Substitutions in a minibinder against a Clostridium TetR-family regulator

The target is a TetR-family transcriptional regulator from Clostridium.

Target sequence: MVYNYIDFIVNQIRNIFKKPEVLLLTEAFKKLSEEKQELILKVCIEEFAKNGYDHTSTDVLTSKAGISKGILFHYFKSKKNLYLYIVKTITELLVKIMLEEAEKVTSQDFFERIKAMTIIKQKLAILYPKESELIVKTFINPPVKLQKEINEIYIEILSFSQGIYDKYLFSYMKESRLKLGVSKERAIEFSMILLEGYSNKIMLNYKGKEMDLINNTEPIFKELDEYIEIIKYGIYK

Starting binder: SIRELKIKFFFAKSPEERQKYFEELRKEGVPEDKIRTALLTHKFFQRFIRSAKEGGEIGEIFAVLALF

Folding the sequences together gives this model.
């Protein structure tokens, strides 16, 4: 019926692992009621976020989820498969929400869109803290036992992330506005490096006060606009 | 496989090695502009990850959400 960009991206994430055993795991687990799936996933997310892959016990998982170890291994076959399924599920969740929020952004200005996207990501981090922590443990400090599989997931994420950034952000950097000798690629790279440095500065300064980032954005954006003006002076005609 | 070539390309240890895998990807039919844009995105993520590790836990969360 309706095939849209969000559905296309979600399908790409679902196909990250195309091994037959992974497909079978998805089908069997998906036959559970939504409530049962959500309970099992919630328990796994909480434990893996808290303890990481290596230090999470499947005995603890099954006990807290109210299922037998035999049932857990019936669905997932291994702790590794379970972990990777959880990472895939969180990736689908976070990307879907981010894209739905990105579709609501109406500004056609590259820098206004960056500010809006930053706010969306800040809200996701606050609303989905356990999911965010698990993704950090996966991609920032990957378990050595999973390095090959995580590299493969990373490459797939790069593939769809480029499309997302092109659609929602980079297409708003207009070549016609750029100084002679400034490529679109370089202008984007320069802008993103500087704005990420600013974002990191703000996150450090607001450590322990993170709700202020959501509730009182005016001083932050006022300073950010000063940086943006410097960037524009460097790249625009 | 193209997937294996992409891993070797993105994680190449030298400019010479990266150029080798760039050529192999192009021979496999991957459009040259897609390869260059993907490399830009990869370098962006790797710089952001490195910088965010110095920013503590919140910096790391923000960096990982940038992957999406």
């Amino acid at each position: 019926m309706v095939y849209n960009y969000i559905d296309f991206i979600v399908n790409q994430i679902r196909n990250i692992f195309k091994k037959p055993e992974v497909l079978l795991l998805t089908e069997a687990f998906k036959k559970l009621s939504e409530e049962k799936q959500e309970l099992i996933l919630k328990v796994c997310i909480e434990e893996f976020a808290k303890n990481g892959y290596d230090h999470t016990s499947t005995d603890v998982l099954t006990s807290k989820a109210g299922i037998s170890k035999g049932i857990l291994f019936h669905y997932f076959k291994s702790k590794k498969n379970l972990y990777l399924y959880i990472v895939k599920t969180i990736t689908e969740l976070l990307v879907k929400i981010m894209l739905e929020e990105a579709e609501k952004v109406t500004s056609q200005d590259f820098f206004e869109r960056i500010k809006a996207m930053t706010i969306i990501k800040q809200k996701l981090a606050i609303l989905y803290p356990k999911e965010s922590e698990l993704i950090v443990k996966t991609f920032i400090n990957p378990p050595v036992k999973l390095q090959k599989e995580i590299n493969e997931i990373y490459i797939e994420i790069l593939s769809f992330s480029q499309g997302i950034y092109d659609k929602y952000l980079f297409s708003y950097m207009k070549e016609s506005r750029l100084k002679l000798g400034v490529s679109k690629e370089r202008a984007i790279e320069f802008s993103m490096i500087l704005l990420e440095g600013y974002s990191n500065k703000i996150m450090l300064n607001y450590k322990g006060k993170e709700m202020d980032l959501i509730n009182n954005t005016e001083p932050i954006f006022k300073e950010l606009d000063e940086y943006i003006e410097i960037i524009k002076y460097g790249i625009y005609k | 496989s193209i997937r294996e070539l992409k891993i070797k390309f993105f994680f190449a240890k030298s400019p010479e090695e990266r150029q080798k895998y760039f050529e192999e990807l192009r021979k496999e039919g991957v459009p040259e502009d897609k390869i260059r844009t993907a490399l830009l995105t990869h370098k962006f993520f790797q710089r952001f990850i490195r910088s965010a590790k110095e920013g503590g836990e919140i910096g790391e969360i923000f960096a990982v959400l940038a992957l999406f």

Every structure and binding outcome here comes from computation, and none has been measured.

The first candidate carries F45K+G59Y, and predicted affinity falls sharply from the starting binder, the initial parent. Binder Phe45 lies against the target's Tyr154, Leu158, Ser161 and Tyr165, while Gly59 has no steady partner. The altered binder cannot be placed with confidence, so its contacts are unknown. Burying a charged lysine in that largely nonpolar patch is plausibly costly, though Tyr59 may also contribute.

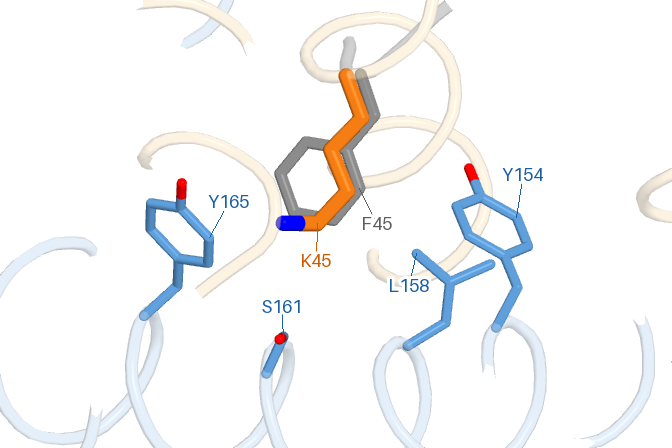
F45K beside target Tyr154, Leu158, Ser161 and Tyr165, with the old side chain gray, the new one orange and target residues blue. These views use one predicted model apiece and draw its polar contacts as dashes; the discussion ignores those that don't recur across predictions.

F11L+V64I is expected to be a weaker binder than the parent. Phe11, in the binder's first helix, meets target Asn151 and Tyr154; Val64, in its fourth, meets Ile135, Val136 and Phe139. Both substitutions keep the side chain hydrophobic, yet the pose becomes uncertain. Shape may therefore matter, although neither change can be blamed separately.

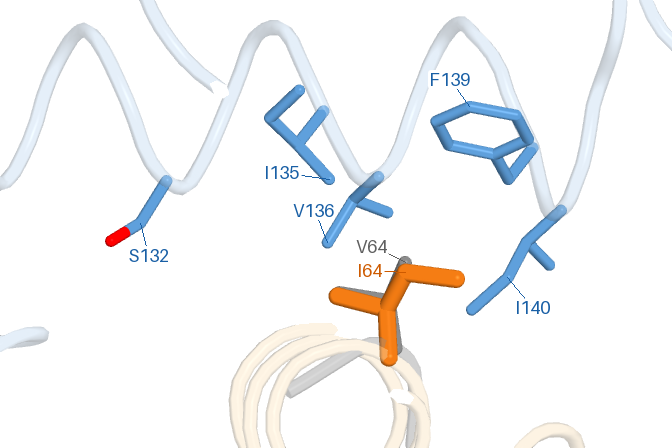
V64I with target Ser132, Ile135, Val136, Phe139 and Ile140.

I7Y+L40F is predicted to stabilize the complex. Binder Ile7 reaches only target Ile155, whereas Tyr7 adds Lys148, Asn151 and Glu152 and hydrogen-bonds to Asn151. A ring with a hydroxyl seems suited to this mixed polar and nonpolar surface. In the third helix, Phe40 rests against target Glu189, which leucine only grazed. The pair is carried into the new parent.

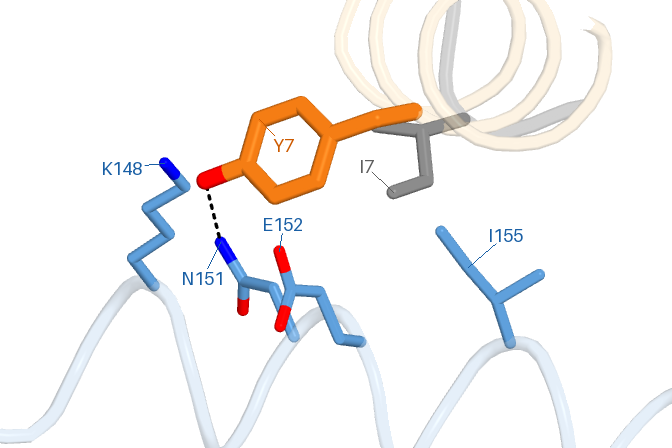
I7Y with target Lys148, Asn151, Glu152 and Ile155.

With T37R+F44Y+G55Y+V64F, predicted affinity rises. Binder residue 37 trades contact with target Gln162 for a salt bridge to Asp166. Tyr44 keeps target Met192 and adds Glu196, and Tyr55 reaches Lys207 from a position where glycine offered almost nothing. Phe64 keeps Val136 but shifts from the valine's other partners toward target Leu94, Ala125 and Ser132. Charge pairing and fuller packing could both help, and all four substitutions are kept without individual credit.

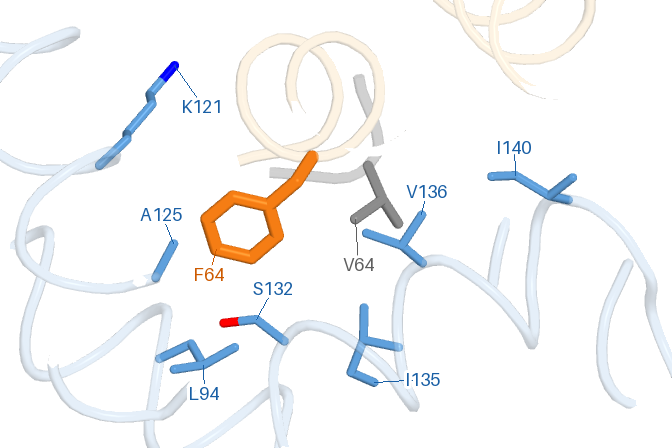
V64F among target Leu94, Lys121, Ala125, Ser132, Ile135, Val136 and Ile140.

The candidate with I58V+L65Q is expected to be a stronger binder and becomes the parent. Val58 retains target Met203, Tyr206, Glu210 and Leu213, but loses Lys207 and a backbone hydrogen bond to Glu210. Gln65 meets target Lys121 just as leucine did, backbone hydrogen bond included. Elsewhere, binder Glu54 gains a backbone hydrogen bond to target Lys207, but the contacts do not clearly explain the improvement.

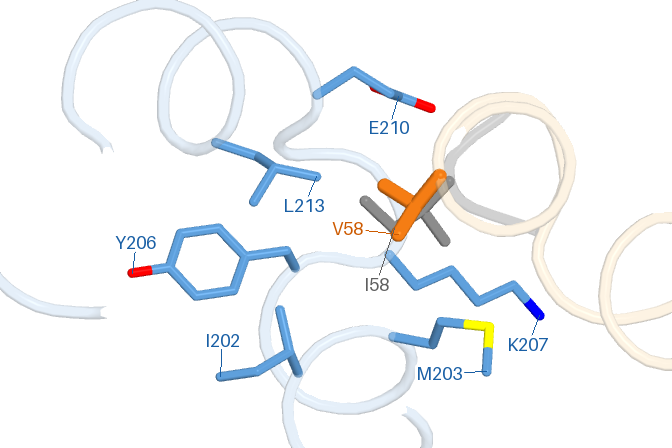
I58V with target Ile202, Met203, Tyr206, Lys207, Glu210 and Leu213.

F10L is predicted to destabilize the complex, so the parent stays. Binder Phe10 covers target Ile155 and Leu158, which the smaller leucine scarcely reaches. Nearby, binder Tyr7 loses target Lys148 and Glu152. Because this substitution comes alone, the cost belongs to it, and the phenyl ring probably helps seat the first helix.

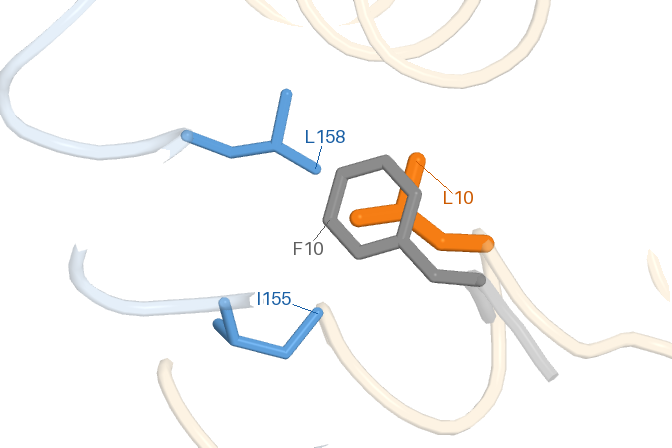
F10L opposite target Ile155 and Leu158.

Predicted affinity rises with T41L. Binder Thr41 touches target Leu158, while leucine extends to Gln162, Tyr165 and Phe170. Binder Arg37 also gains target Phe170, and binder Phe40 gains Met192. A longer nonpolar side chain appears to fit these aromatic neighbors better than a short polar one. Leu41 joins the parent.

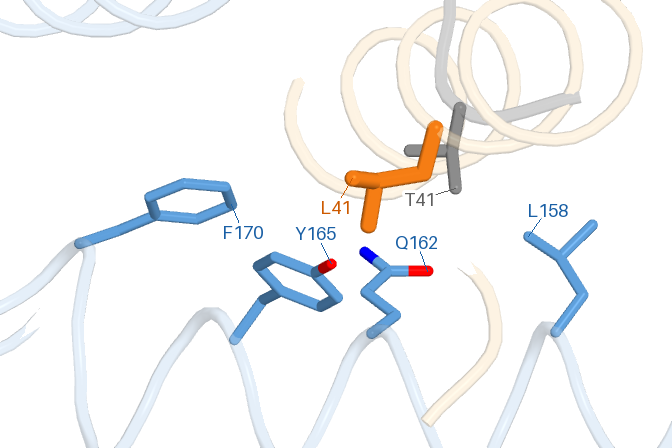
T41L with target Leu158, Gln162, Tyr165 and Phe170.

I49M+L67S yields what is expected to be a much weaker binder, and is dropped. Met49 preserves the isoleucine's contacts with target Phe139 and Ile140. Binder Leu67 lies against target Tyr154 and makes a backbone hydrogen bond to Ser161, whereas serine holds no lasting contact. Losing the leucine is the likelier cause, though it is not tested alone.

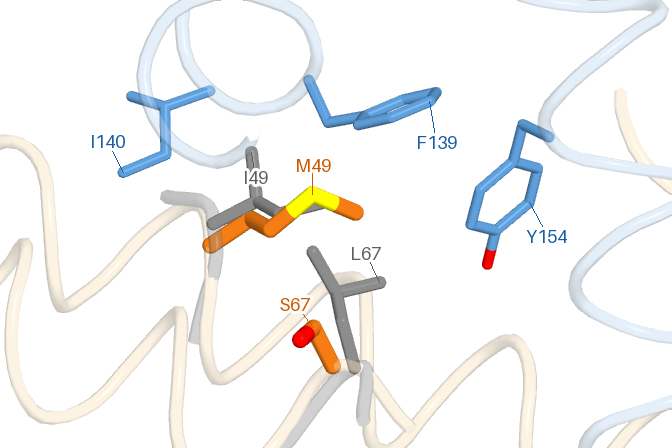
I49M and L67S with target Phe139, Ile140 and Tyr154.

For F11T+L41T, predicted affinity falls steeply, and the parent is retained. Binder Phe11 spans target Asn151, Tyr154 and Ile155, none of which threonine holds steadily, and binder Tyr7 loses its hydrogen bond to Asn151. Thr41 returns to target Leu158 and hydrogen-bonds to Gln162, but gives up Tyr165 and Phe170. This reverses a favorable substitution, suggesting that the new hydrogen bond does not repay the lost packing.

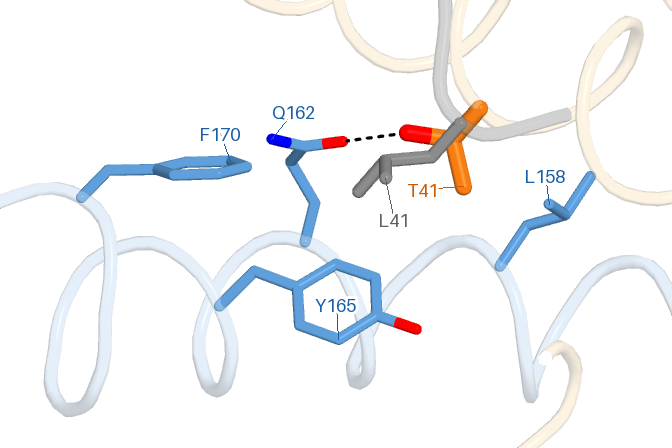
L41T with target Leu158, Gln162, Tyr165 and Phe170.

K34R+A66M is predicted to destabilize the complex and is set aside. Binder residue 34 makes the same backbone hydrogen bond to target Gln162 with either side chain. Binder Ala66 has a backbone hydrogen bond to target Tyr165, but Met66 only brushes that residue, and binder Leu67 loses target Tyr154. The longer methionine may displace this end of the fourth helix.

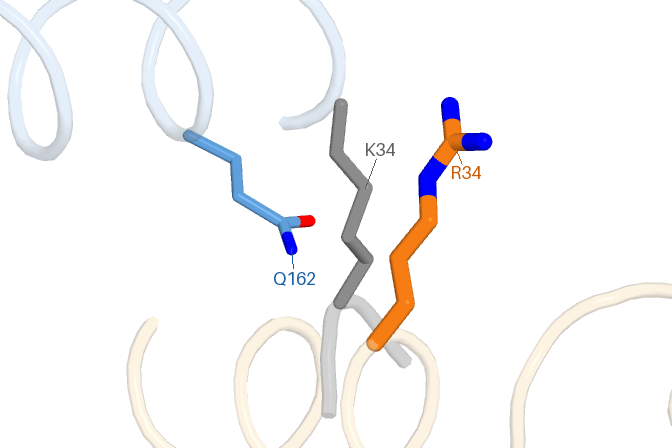
K34R next to target Gln162.

A63G brings a large fall in predicted affinity and is not kept. Binder Ala63 makes only glancing contact with target Val136, and glycine similarly skims Val136 and Ile140, so direct contacts explain little. Glycine tends to destabilize helices, and a looser fourth helix could account for the loss. Consistent with that, neighboring Phe64 loses target Ala125.

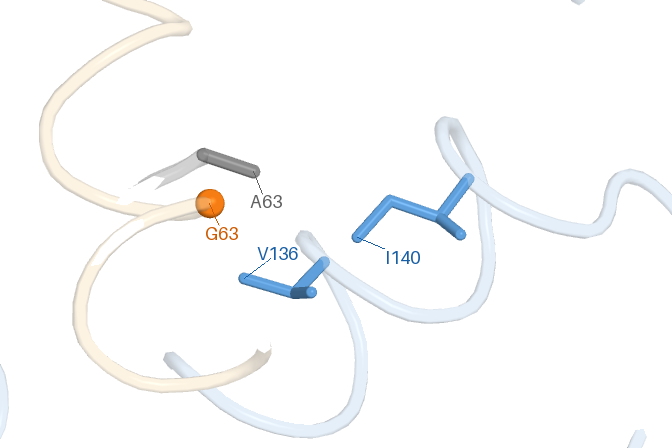
A63G facing target Val136 and Ile140.

F11Y leaves predicted affinity essentially unchanged, and the parent keeps phenylalanine. Tyr11 still touches target Asn151 and Ile155 and adds a hydrogen bond to Asn151, but loses Tyr154. The exchange appears roughly even. Together with the leucine and threonine candidates, this suggests that the ring matters more here than the hydroxyl.

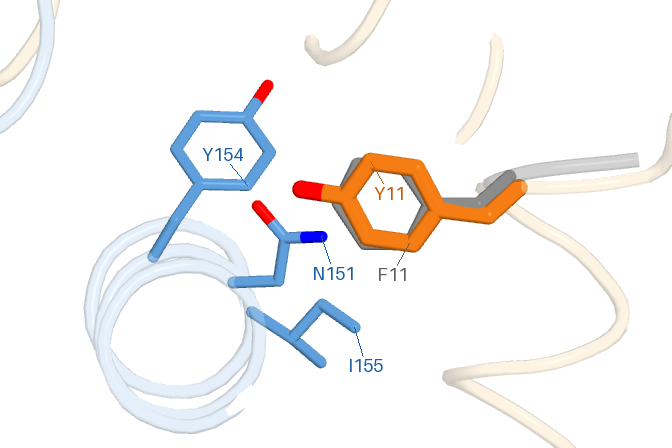
F11Y with target Asn151, Tyr154 and Ile155.

S51M+F68W is expected to be a weaker binder, so neither substitution is retained. Met51 adds target Asn200 to the serine's contact with Met203. At the binder's C-terminus, Trp68 keeps target Leu94 and Val95 but exchanges Ile135 for Thr91 and Lys121. Binder Leu67 also loses target Tyr154. The larger ring may fit this hydrophobic site poorly, although the methionine could share the cost.

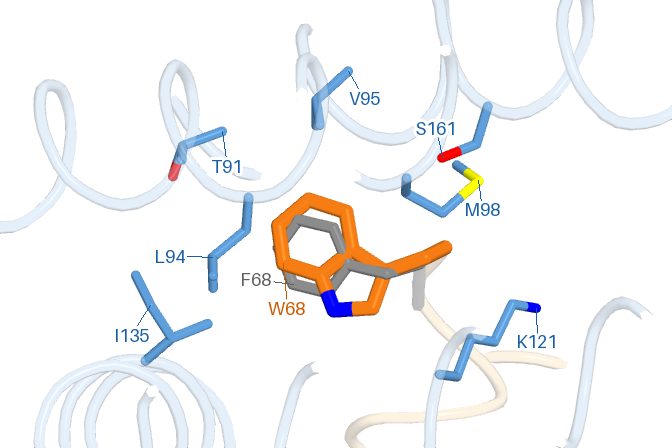
F68W among target Thr91, Leu94, Val95, Met98, Lys121, Ile135 and Ser161.

S51K+A63L is predicted to stabilize the complex, and this candidate becomes the parent. Lys51 reaches target Asn200 as well as Met203, as methionine did. Leu63 turns the alanine's marginal contact into real packing against target Val136 and Ile140. Leucine is both nonpolar and helix-friendly, which fits the opposite result with glycine, but its share of the gain is not isolated.

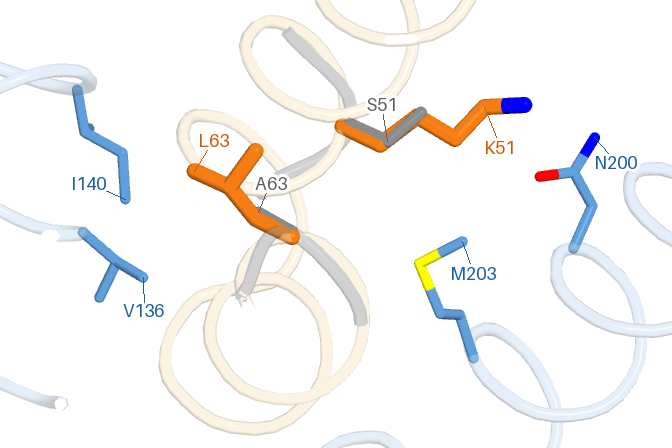
S51K and A63L with target Val136, Ile140, Asn200 and Met203.

Predicted affinity falls markedly with R37A+H42F, leaving the parent in place. Alanine removes binder Arg37's salt bridge to target Asp166 and its contact with Phe170, and only grazes Gln162. Phe42 still lies against target Tyr154 and Leu158, but loses the hydrogen bonds that His42 makes with Tyr154. Both changes remove polar interactions, and either could drive the decline.

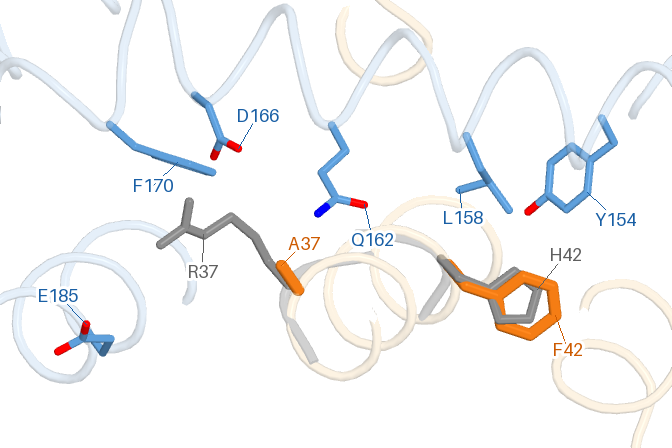
R37A and H42F with target Tyr154, Leu158, Gln162, Asp166, Phe170 and Glu185.

Y7F+E57L+V58I+I61M is expected to be a weaker binder and is discarded. Phe7 loses the hydrogen bond to target Asn151, along with Lys148 and Glu152. Leu57 removes a like-charge pairing with target Glu210, Ile58 keeps the valine's contacts, and Met61 adds Glu210 to its contact with target Ile214. Binder Phe11 also loses target Asn151 and Ile155, so a less well seated first helix may outweigh any relief of repulsion.

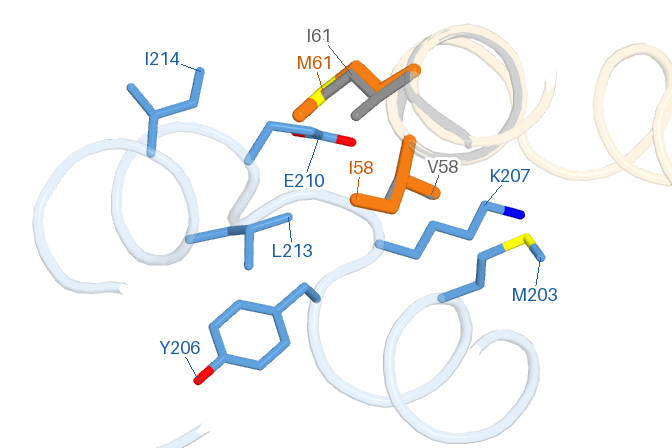
V58I and I61M with target Met203, Tyr206, Lys207, Glu210, Leu213 and Ile214.

F10W+F45H is predicted to destabilize the complex greatly, and the parent stands. Trp10 keeps target Ile155 and Leu158, though binder Tyr7 loses Lys148 and Glu152, as it did with Leu10. His45 retains target Tyr154 and Leu158 and hydrogen-bonds to Ser161, but loses Tyr165. Binder Leu67 loses its own backbone hydrogen bond to Ser161. As with lysine, polarity at position 45 seems unwelcome, though neither replacement is tested alone.

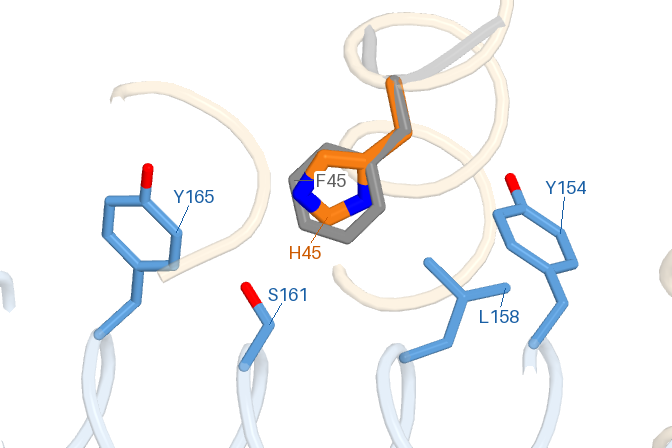
F45H with target Tyr154, Leu158, Ser161 and Tyr165.

The best design overall is the candidate that introduces S51K+A63L. It carries I7Y+T37R+L40F+T41L+F44Y+S51K+G55Y+I58V+A63L+V64F+L65Q, has a confidently modelled interface, and is expected to be a much stronger binder than the starting design.

Final binder: SIRELKYKFFFAKSPEERQKYFEELRKEGVPEDKIRRALFLHKYFQRFIRKAKEYGEVGEIFLFQALF

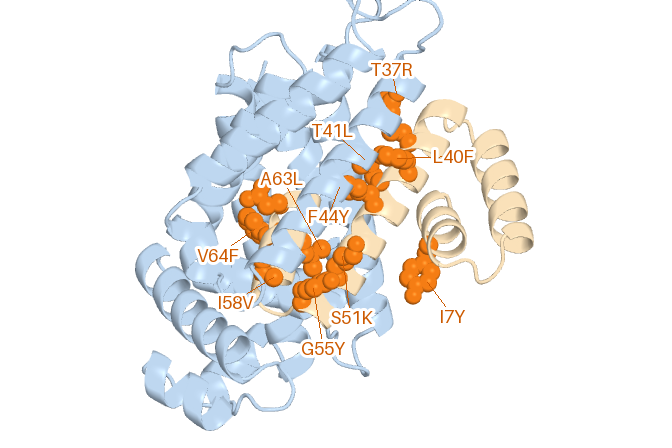
The whole final complex, with the target pale blue, the binder pale orange and side chains that differ from the start as orange spheres.

The predictions favor a broad hydrophobic interface supported by well-placed polar contacts. Along the target's stretch from Asn151 to Phe170, they favor phenylalanine at binder positions 10 and 45, an aromatic ring at 11, and leucine at 41 and 67. The preferred polar partners there are binder Tyr7 for target Asn151, His42 for Tyr154, and Arg37 for Asp166. Around target Leu94, Ile135, Val136 and Ile140, the best design uses Leu63, Phe64 and Phe68, while its Phe48, Lys51, Val58 and Phe62 surround target Met203.

Single substitutions give the clearest evidence, supporting Phe10 and Leu41, allowing tyrosine at 11, and arguing against glycine at 63. Combined substitutions suggest, less firmly, avoiding polar side chains at 45 and 67, extra bulk at 66 and 68, and removal of the salt bridge or hydrogen bonds at 7, 37 and 42.